The nanobody covers a surface built mostly from helices, with loops along one edge. The patch is mixed: acidic side chains are scattered along the helices, greasy and aromatic ones lie between them, and a cluster of arginines and tryptophans sits in a loop. The target is a CAP domain-containing protein from an unclassified member of the Sorangiineae.

Target sequence: MVAASAGCEGAADSDSPSTGDLSTETRGNDPPPALADLDEARRYNLDRVNAYRAEEGVPPLVLDETLNAFAQAASEQLSADHVPHKYFKTNVYKCNCNLGAENQGAPNGWRWRRLDVQIEQILAQMMISPGHRKNMLNPEYKRLGIGFVNPGENLYFTNDFGR

Starting nanobody sequence: QVQLVESGGGLVQAGGSLRLSCAASGFSIRRFVMYWYRQAPGKEREWVAAITGGEGRTEYADSVKGRFTISRDNAKNTVYLQMNSLKPEDTAVYYCYVQYGDNYWGQGTQVTVSA

Structure prediction before any mutation:
Amino acid sequence: MVAASAGCEGAADSDSPSTGDLSTETRGNDPPPALADLDEARRYNLDRVNAYRAEEGVPPLVLDETLNAFAQAASEQLSADHVPHKYFKTNVYKCNCNLGAENQGAPNGWRWRRLDVQIEQILAQMMISPGHRKNMLNPEYKRLGIGFVNPGENLYFTNDFGR
Amino acid sequence: QVQLVESGGGLVQAGGSLRLSCAASGFSIRRFVMYWYRQAPGKEREWVAAITGGEGRTEYADSVKGRFTISRDNAKNTVYLQMNSLKPEDTAVYYCYVQYGDNYWGQGTQVTVSA
Repeated sequence: MVAASAGCEGAADSDSPSTGDLSTETRGNDPPPALADLDEARRYNLDRVNAYRAEEGVPPLVLDETLNAFAQAASEQLSADHVPHKYFKTNVYKCNCNLGAENQGAPNGWRWRRLDVQIEQILAQMMISPGHRKNMLNPEYKRLGIGFVNPGENLYFTNDFGR
Repeated sequence: QVQLVESGGGLVQAGGSLRLSCAASGFSIRRFVMYWYRQAPGKEREWVAAITGGEGRTEYADSVKGRFTISRDNAKNTVYLQMNSLKPEDTAVYYCYVQYGDNYWGQGTQVTVSA
């Protein structure tokens, strides 16, 4: 199961979906799926977030290159020390990028799925987590940055929402 | 309460077909990735197939690609596994699974493939 954490506007939110408790039951013996084109994966993540926003009457987000770089660095830090939102908390006030919130997911023993399936899995859980859902549906956000580390393996996932 | 109930298992000769169903209740499957797993005697439970909520994208374990098809009917809140060209090594208890915050498993349905 992939753990996810939400960030607050202007300040990090550490709300993580729990449940690493049953993750060992879902480990398959299949090899990791072939890595998808990362640009395609970012677009897929955006399209799925925008589908959720559209159902709620909220305007779509656009990918932002500066926020992609921020989200990528956040995923790299998360993969190194496993501390949610640490990069966000450290850097949001000095990035001059009008970043408002962050959602993160980290491995919880679940890694043997294609990246599009992993993205669907993570986003569906975030939509039933109040803090993550609030970030995904906030109409004040216009831009999305997306970072992935170890797609198809122990995925570290970051969505950064900007005004 | 979230509940998953599998059906459609049985005894079949090699080369035959079966169709499994997983009826979900307590939530709508529409937005969720739904999974099939199986567990053969003396082995660990292994992943078989997945289908996403949105566009219904599918993924299969290599051992079943081309023979098994996962599908969903959101109006009936049900997921299916069409199993064709069955082999004795497909003999297992088949489980439906979803993560909906917590992990939920059905009770399983036995599939037995005789030579």

Both chains are numbered sequentially as shown, so the nanobody numbers follow no antibody scheme. All structures here are modelled, and every effect on binding is a computed judgement of the interface, not a laboratory result.

In the starting complex, CDR1 places Arg30 and Arg31 against the target's Glu55, Phe32 against Ala124 and Ile128, and Val33 against Glu120 and Gln121. In CDR2, Thr52 lies on Val117 and Glu120, Arg57 forms a salt bridge with Asp116, and Glu59 hydrogen-bonds to the backbone of Arg114. In CDR3, Gln99 and the backbone of Gly101 hydrogen-bond to Gln125, while Tyr100 covers Ile128. This design is the first incumbent, and each variant is compared with the incumbent of its moment.

## Variant 1: G53A/E55R

Both mutations are in CDR2. Gly53 only grazes the target's Glu120, and Glu55 has no lasting contact with the target.

The variant is far less likely to bind, by the model, and the incumbent stays. Ala53 still only grazes Glu120, and Arg55 finds no steady partner. The pose shifts: Tyr35, Ala50 and Glu59 now lie on the target's Trp112, while Tyr35, Tyr37 and Trp47 lose their contacts with Arg113. That lost group may explain the drop, but the two mutations cannot be separated here.

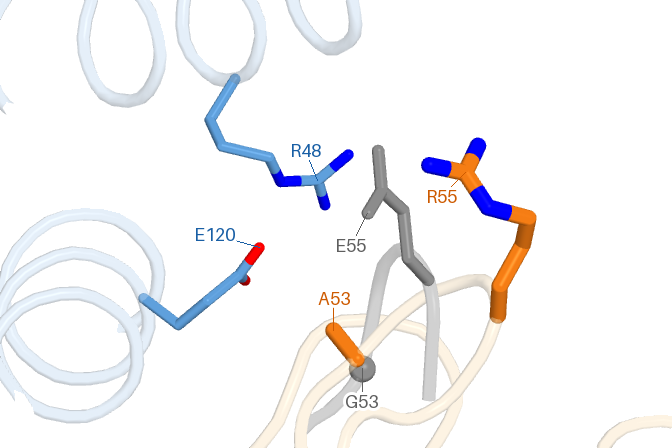
G53A/E55R near the target's Arg48 and Glu120, with the old binder laid onto the new pose: old side chains gray, new ones orange, target residues blue. Here and below, any dashes link polar atoms that lie close in one sampled model; the text follows the consensus of the predictions, so the two can differ.

## Variant 2: F32Y/G54L

Phe32, in CDR1, rests on Ala124 and Ile128 of the target. Gly54, in CDR2, just reaches Arg48.

By the model, this variant is far less likely to bind than the incumbent, which is kept. Neither Tyr32 nor Leu54 settles into a reliable position. One possible reason is that Tyr32 brings a polar hydroxyl to a greasy contact, though Leu54 could equally be at fault.

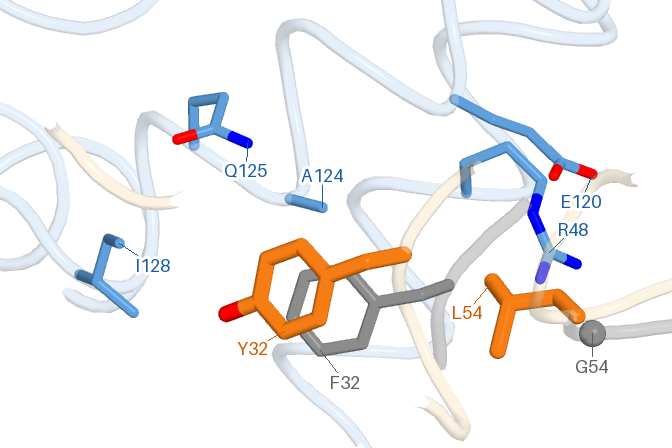
F32Y/G54L, shown with the target's Arg48, Glu120, Ala124, Gln125 and Ile128.

## Variant 3: G101Y/D102Q

These neighbours sit in CDR3. The backbone of Gly101 hydrogen-bonds to the target's Gln125; Asp102 has no steady contact.

Binding becomes far less likely, by the model, so the incumbent is unchanged. The new side chains have no dependable placement. Tyr101 puts a large ring where glycine has no side chain, which may disturb the backbone contact, but the part played by D102Q is unknown.

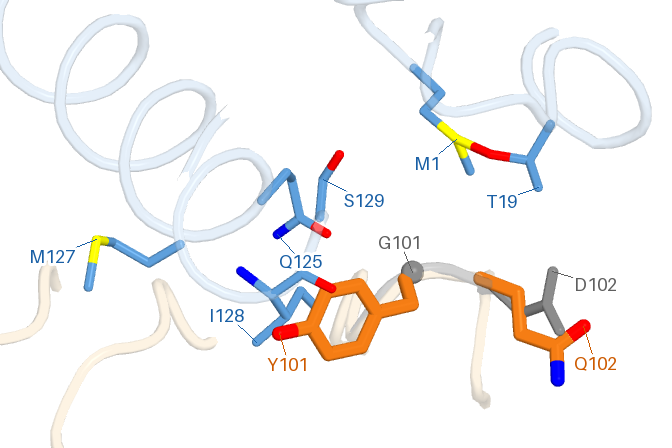
G101Y/D102Q laid onto the earlier design's pose, with the target's Met1, Thr19, Gln125, Met127, Ile128 and Ser129.

## Variant 4: G53V

This mutation returns to CDR2 alone. In the incumbent, Gly53 lies lightly against the target's Glu120.

The model rates the variant far less likely to bind, and the incumbent remains in place. Val53 brushes both Arg48 and Glu120, and the whole pose moves. A branched, greasy side chain offers little to two charged residues, and its bulk probably pushes the loop out of place.

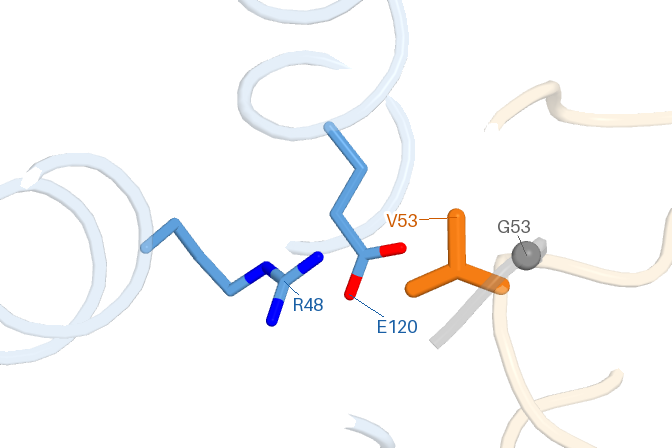
G53V beside the target's Arg48 and Glu120, with the old binder laid onto the new pose.

## Variant 5: V33L/A50V

Val33, in CDR1, lies on the target's Glu120 and Gln121. Ala50, at the start of CDR2, makes slight contact with Val117.

With both side chains enlarged, the variant is far less likely to bind, by the model; the incumbent holds. No trustworthy arrangement emerges for Leu33 or Val50. The added bulk may not fit, although either mutation could be responsible.

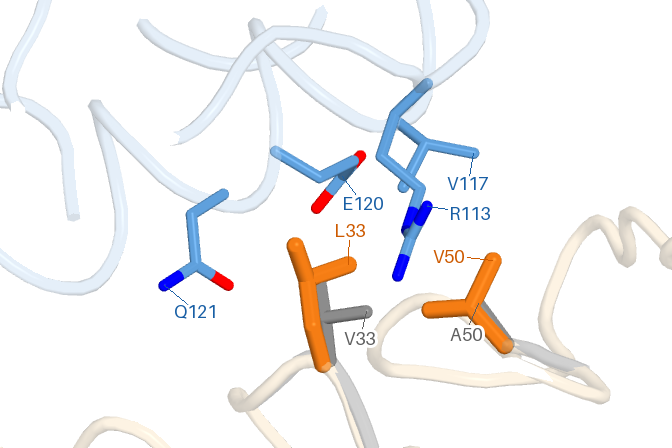
V33L/A50V laid onto the earlier design's pose, near the target's Arg113, Val117, Glu120 and Gln121.

## Variant 6: E55R

Here the charge reversal at CDR2 position 55 is made by itself. The incumbent's Glu55 has no stable contact with the target.

The result is a variant far less likely to bind, by the model, and the incumbent stands. Arg55 has no well-defined position. Acidic residues lie nearby on the target, so charge alone would seem to favor arginine; the contacts do not explain the fall.

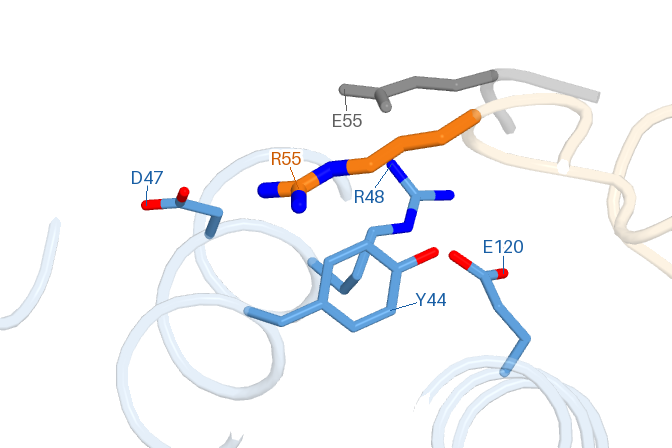
E55R laid onto the earlier design's pose, with the target's Tyr44, Asp47, Arg48 and Glu120.

## Variant 7: Y97F

Tyr97 opens CDR3 and has no steady contact with the target. The mutation removes only its hydroxyl.

Even so, the variant is far less likely to bind, by the model, and the incumbent is retained. Phe97 also lacks a steady contact, but the pose shifts: Tyr35 leaves Gln121 and Glu59 leaves Arg113. The hydroxyl may help hold the binding arrangement indirectly, since no direct contact accounts for the loss.

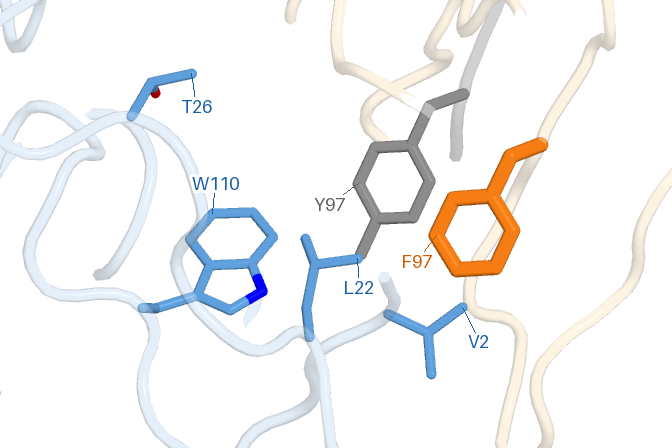
Y97F, drawn with the target's Val2, Leu22, Thr26 and Trp110.

## Variant 8: N103D

Asn103 lies near the end of CDR3, without a steady target contact. The mutation replaces its neutral amide with a negative charge.

The variant is far more likely to bind, by the model, and becomes the incumbent; Asp103 is carried forward. Asp103 makes slight contact with Thr19. The pose shifts, so Tyr35 no longer lies on Arg113, and Arg57 moves away from the like-charged Arg114. Easing that repulsion may help, but such small changes do not fully explain so large a gain.

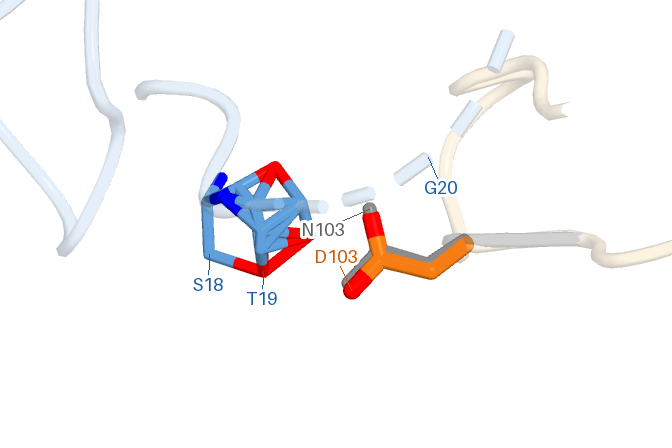
N103D near the target's Ser18, Thr19 and Gly20, with the old binder laid onto the new pose.

## Variant 9: M34R/T58V

Met34, in CDR1, has no steady target contact. Thr58, in CDR2, hydrogen-bonds through its backbone to the target's Arg114.

Set against the Asp103 incumbent, this variant is far less likely to bind, by the model, and is not kept. Arg34 gains no steady contact, while Val58 moves onto Gly28 as the pose shifts. The lost hydrogen bond is a plausible cost, but the pair leaves the blame unassigned.

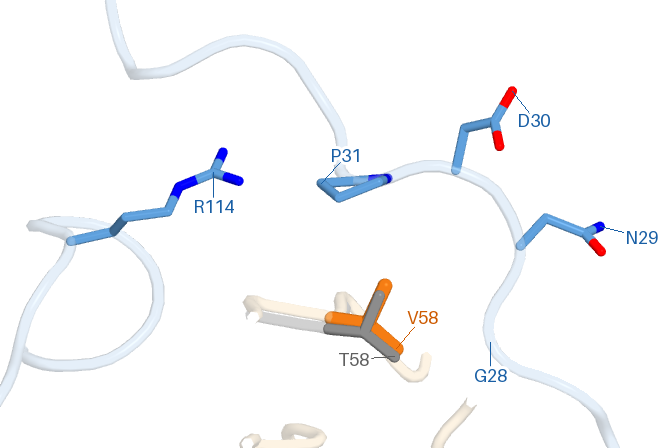
The T58V mutation, with the target's Gly28, Asn29, Asp30, Pro31 and Arg114.

## Variant 10: F32S/Q99F

Phe32 in CDR1 covers Ala124 and Ile128. In CDR3, Gln99 lies against Thr19, Trp110 and Gln125, and hydrogen-bonds to Trp110, Gln121 and, through its backbone, Gln125.

The model finds this variant far less likely to bind, leaving the incumbent as it was. Neither new residue is placed with confidence. Ser32 gives up greasy surface and Phe99 cannot hydrogen-bond through its side chain, so both changes plausibly cost something.

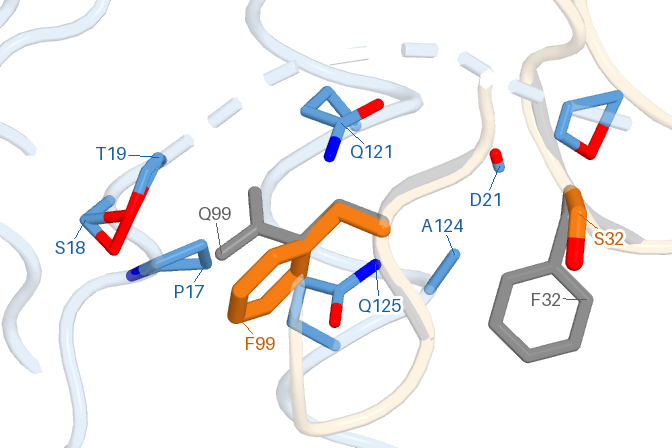
Q99F/F32S laid onto the earlier design's pose, with the target's Pro17, Ser18, Thr19, Asp21, Gln121, Ala124 and Gln125.

## Variant 11: Y97W/G101E

Both mutations fall in CDR3. Tyr97 has no steady target contact, and Gly101 offers its backbone to Gln125.

This variant, too, is far less likely to bind than the incumbent, by the model, and is set aside. The positions of Trp97 and Glu101 remain unresolved. Both side chains are larger than those they replace, which may upset CDR3, but their effects cannot be told apart.

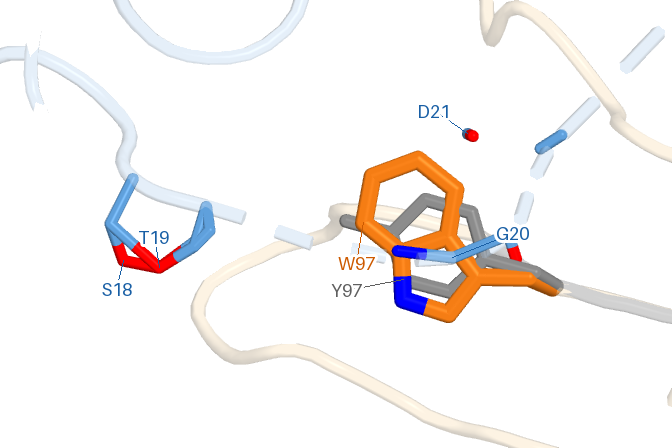
The Y97W mutation laid onto the earlier design's pose, near the target's Ser18, Thr19, Gly20 and Asp21.

## Variant 12: T52M/D103T

Thr52, in CDR2, lies on the target's Val117 and Glu120. Asp103, in CDR3, makes its slight contact with Thr19.

Binding is far less likely, by the model, and the incumbent keeps both original residues. Met52 and Thr103 have no reliable positions. Met52 is longer and less polar beside Glu120, while Thr103 removes a negative charge; either could matter.

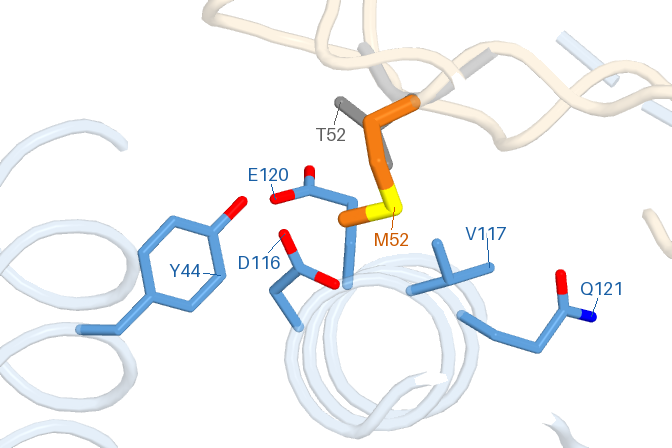
The T52M mutation laid onto the earlier design's pose, with the target's Tyr44, Asp116, Val117, Glu120 and Gln121.

## Variant 13: R30F/E55Q

Arg30, in CDR1, forms a salt bridge with the target's Glu55. The binder's own Glu55, in CDR2, has no steady contact.

The variant is far less likely to bind, by the model, so the incumbent persists. Phe30 merely skims the target's Glu55, Gln55 reaches Tyr44 lightly, and the nanobody adopts a different pose. Losing the salt bridge is a likely part of the cost, as phenylalanine carries no charge.

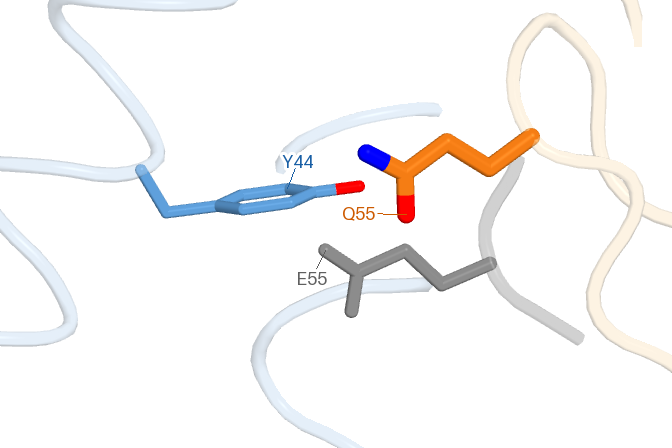
The E55Q mutation beside the target's Tyr44.

## Variant 14: E55R

The single charge reversal in CDR2 is tested again, this time with Asp103 present. Glu55 still has no lasting target contact.

Once more the variant is far less likely to bind, by the model, and the incumbent survives. Arg55 again lacks a dependable position. Asp103 evidently does not make this mutation acceptable by itself, and the contacts do not show why.

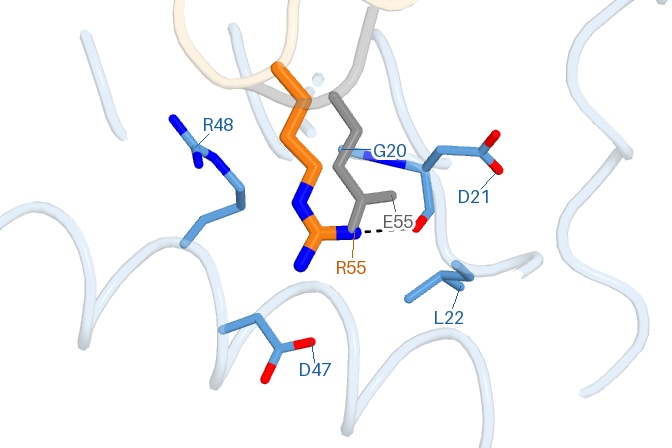
E55R in the Asp103 background, with the target's Gly20, Asp21, Leu22, Asp47 and Arg48.

## Variant 15: D103E

This CDR3 mutation keeps the negative charge of Asp103 but lengthens the side chain. Asp103 touches Thr19 only slightly.

The variant is less likely to bind, by the model, and Asp103 stays in the incumbent. Glu103 loses the light contact, and the shifted pose brings Arg57 back near the like-charged Arg114. Size, as well as charge, therefore seems to matter here.

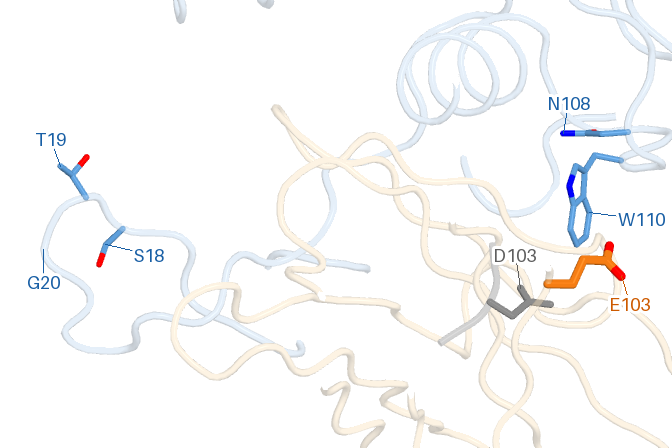
D103E near the target's Ser18, Thr19, Gly20, Asn108 and Trp110.

## Variant 16: G54F/E55R

Both mutations are in CDR2. Gly54 only just meets the target's Arg48, and Glu55 has no steady contact.

The variant is more likely to bind, by the model, and becomes the incumbent, carrying both mutations forward with Asp103. Phe54 spreads over Tyr44, Asp47, Arg48 and Ala51, and its backbone hydrogen-bonds to Tyr44 and Glu120. Arg55 forms a salt bridge with Asp47. Gly53 gains a backbone hydrogen bond to Glu120, and Arg57 a salt bridge with Glu40, though it again nears Arg114. The aromatic surface and the paired charges probably both help. Since E55R alone fares far worse in this same background, the gain depends on Phe54 being there; G54F alone is untested.

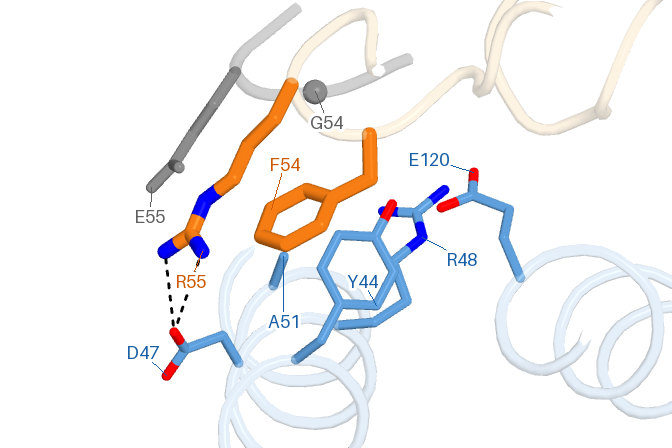
G54F/E55R with the target's Tyr44, Asp47, Arg48, Ala51 and Glu120.

## The final design

The best design overall carries N103D, G54F and E55R, and is far more likely to bind than the starting nanobody, by the model.

Final nanobody sequence: QVQLVESGGGLVQAGGSLRLSCAASGFSIRRFVMYWYRQAPGKEREWVAAITGFRGRTEYADSVKGRFTISRDNAKNTVYLQMNSLKPEDTAVYYCYVQYGDDYWGQGTQVTVSA

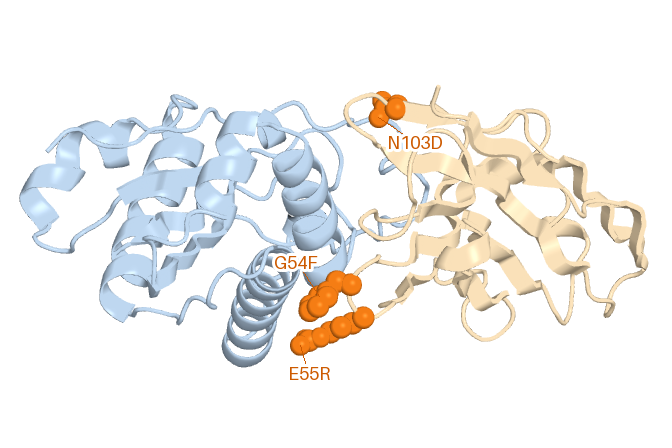
The whole final complex, with the target pale blue, the binder pale orange and the side chains that differ from the start shown as orange spheres.

## What this target wants from a binder

The predictions favor positive charge facing the acidic helices: Arg30 and Arg31 toward Glu55, Arg57 toward Glu40 and Asp116, and Arg55 toward Asp47. Arg55 is favored only alongside Phe54, whose aromatic ring covers the helix around Tyr44 and Ala51. Glu59 supplies the opposite charge, pairing with the target's Arg113.

Elsewhere, the interface calls for a greasy aromatic at 32, a compact greasy residue at 33 and a small polar one at 52. Gln99 is favored for its hydrogen bonds. These three-letter lessons from 32, 33, 52 and 99 rest on paired mutations, so they are tentative.

Gly53 is best left bare: valine alone fares far worse, and alanine does so in company. Gly101 also seems to need its small size, though only paired mutations test it. Tyr97 is best kept, since removing its hydroxyl alone is costly. At 103, aspartate is preferred to asparagine and glutamate, for reasons the contacts only partly show.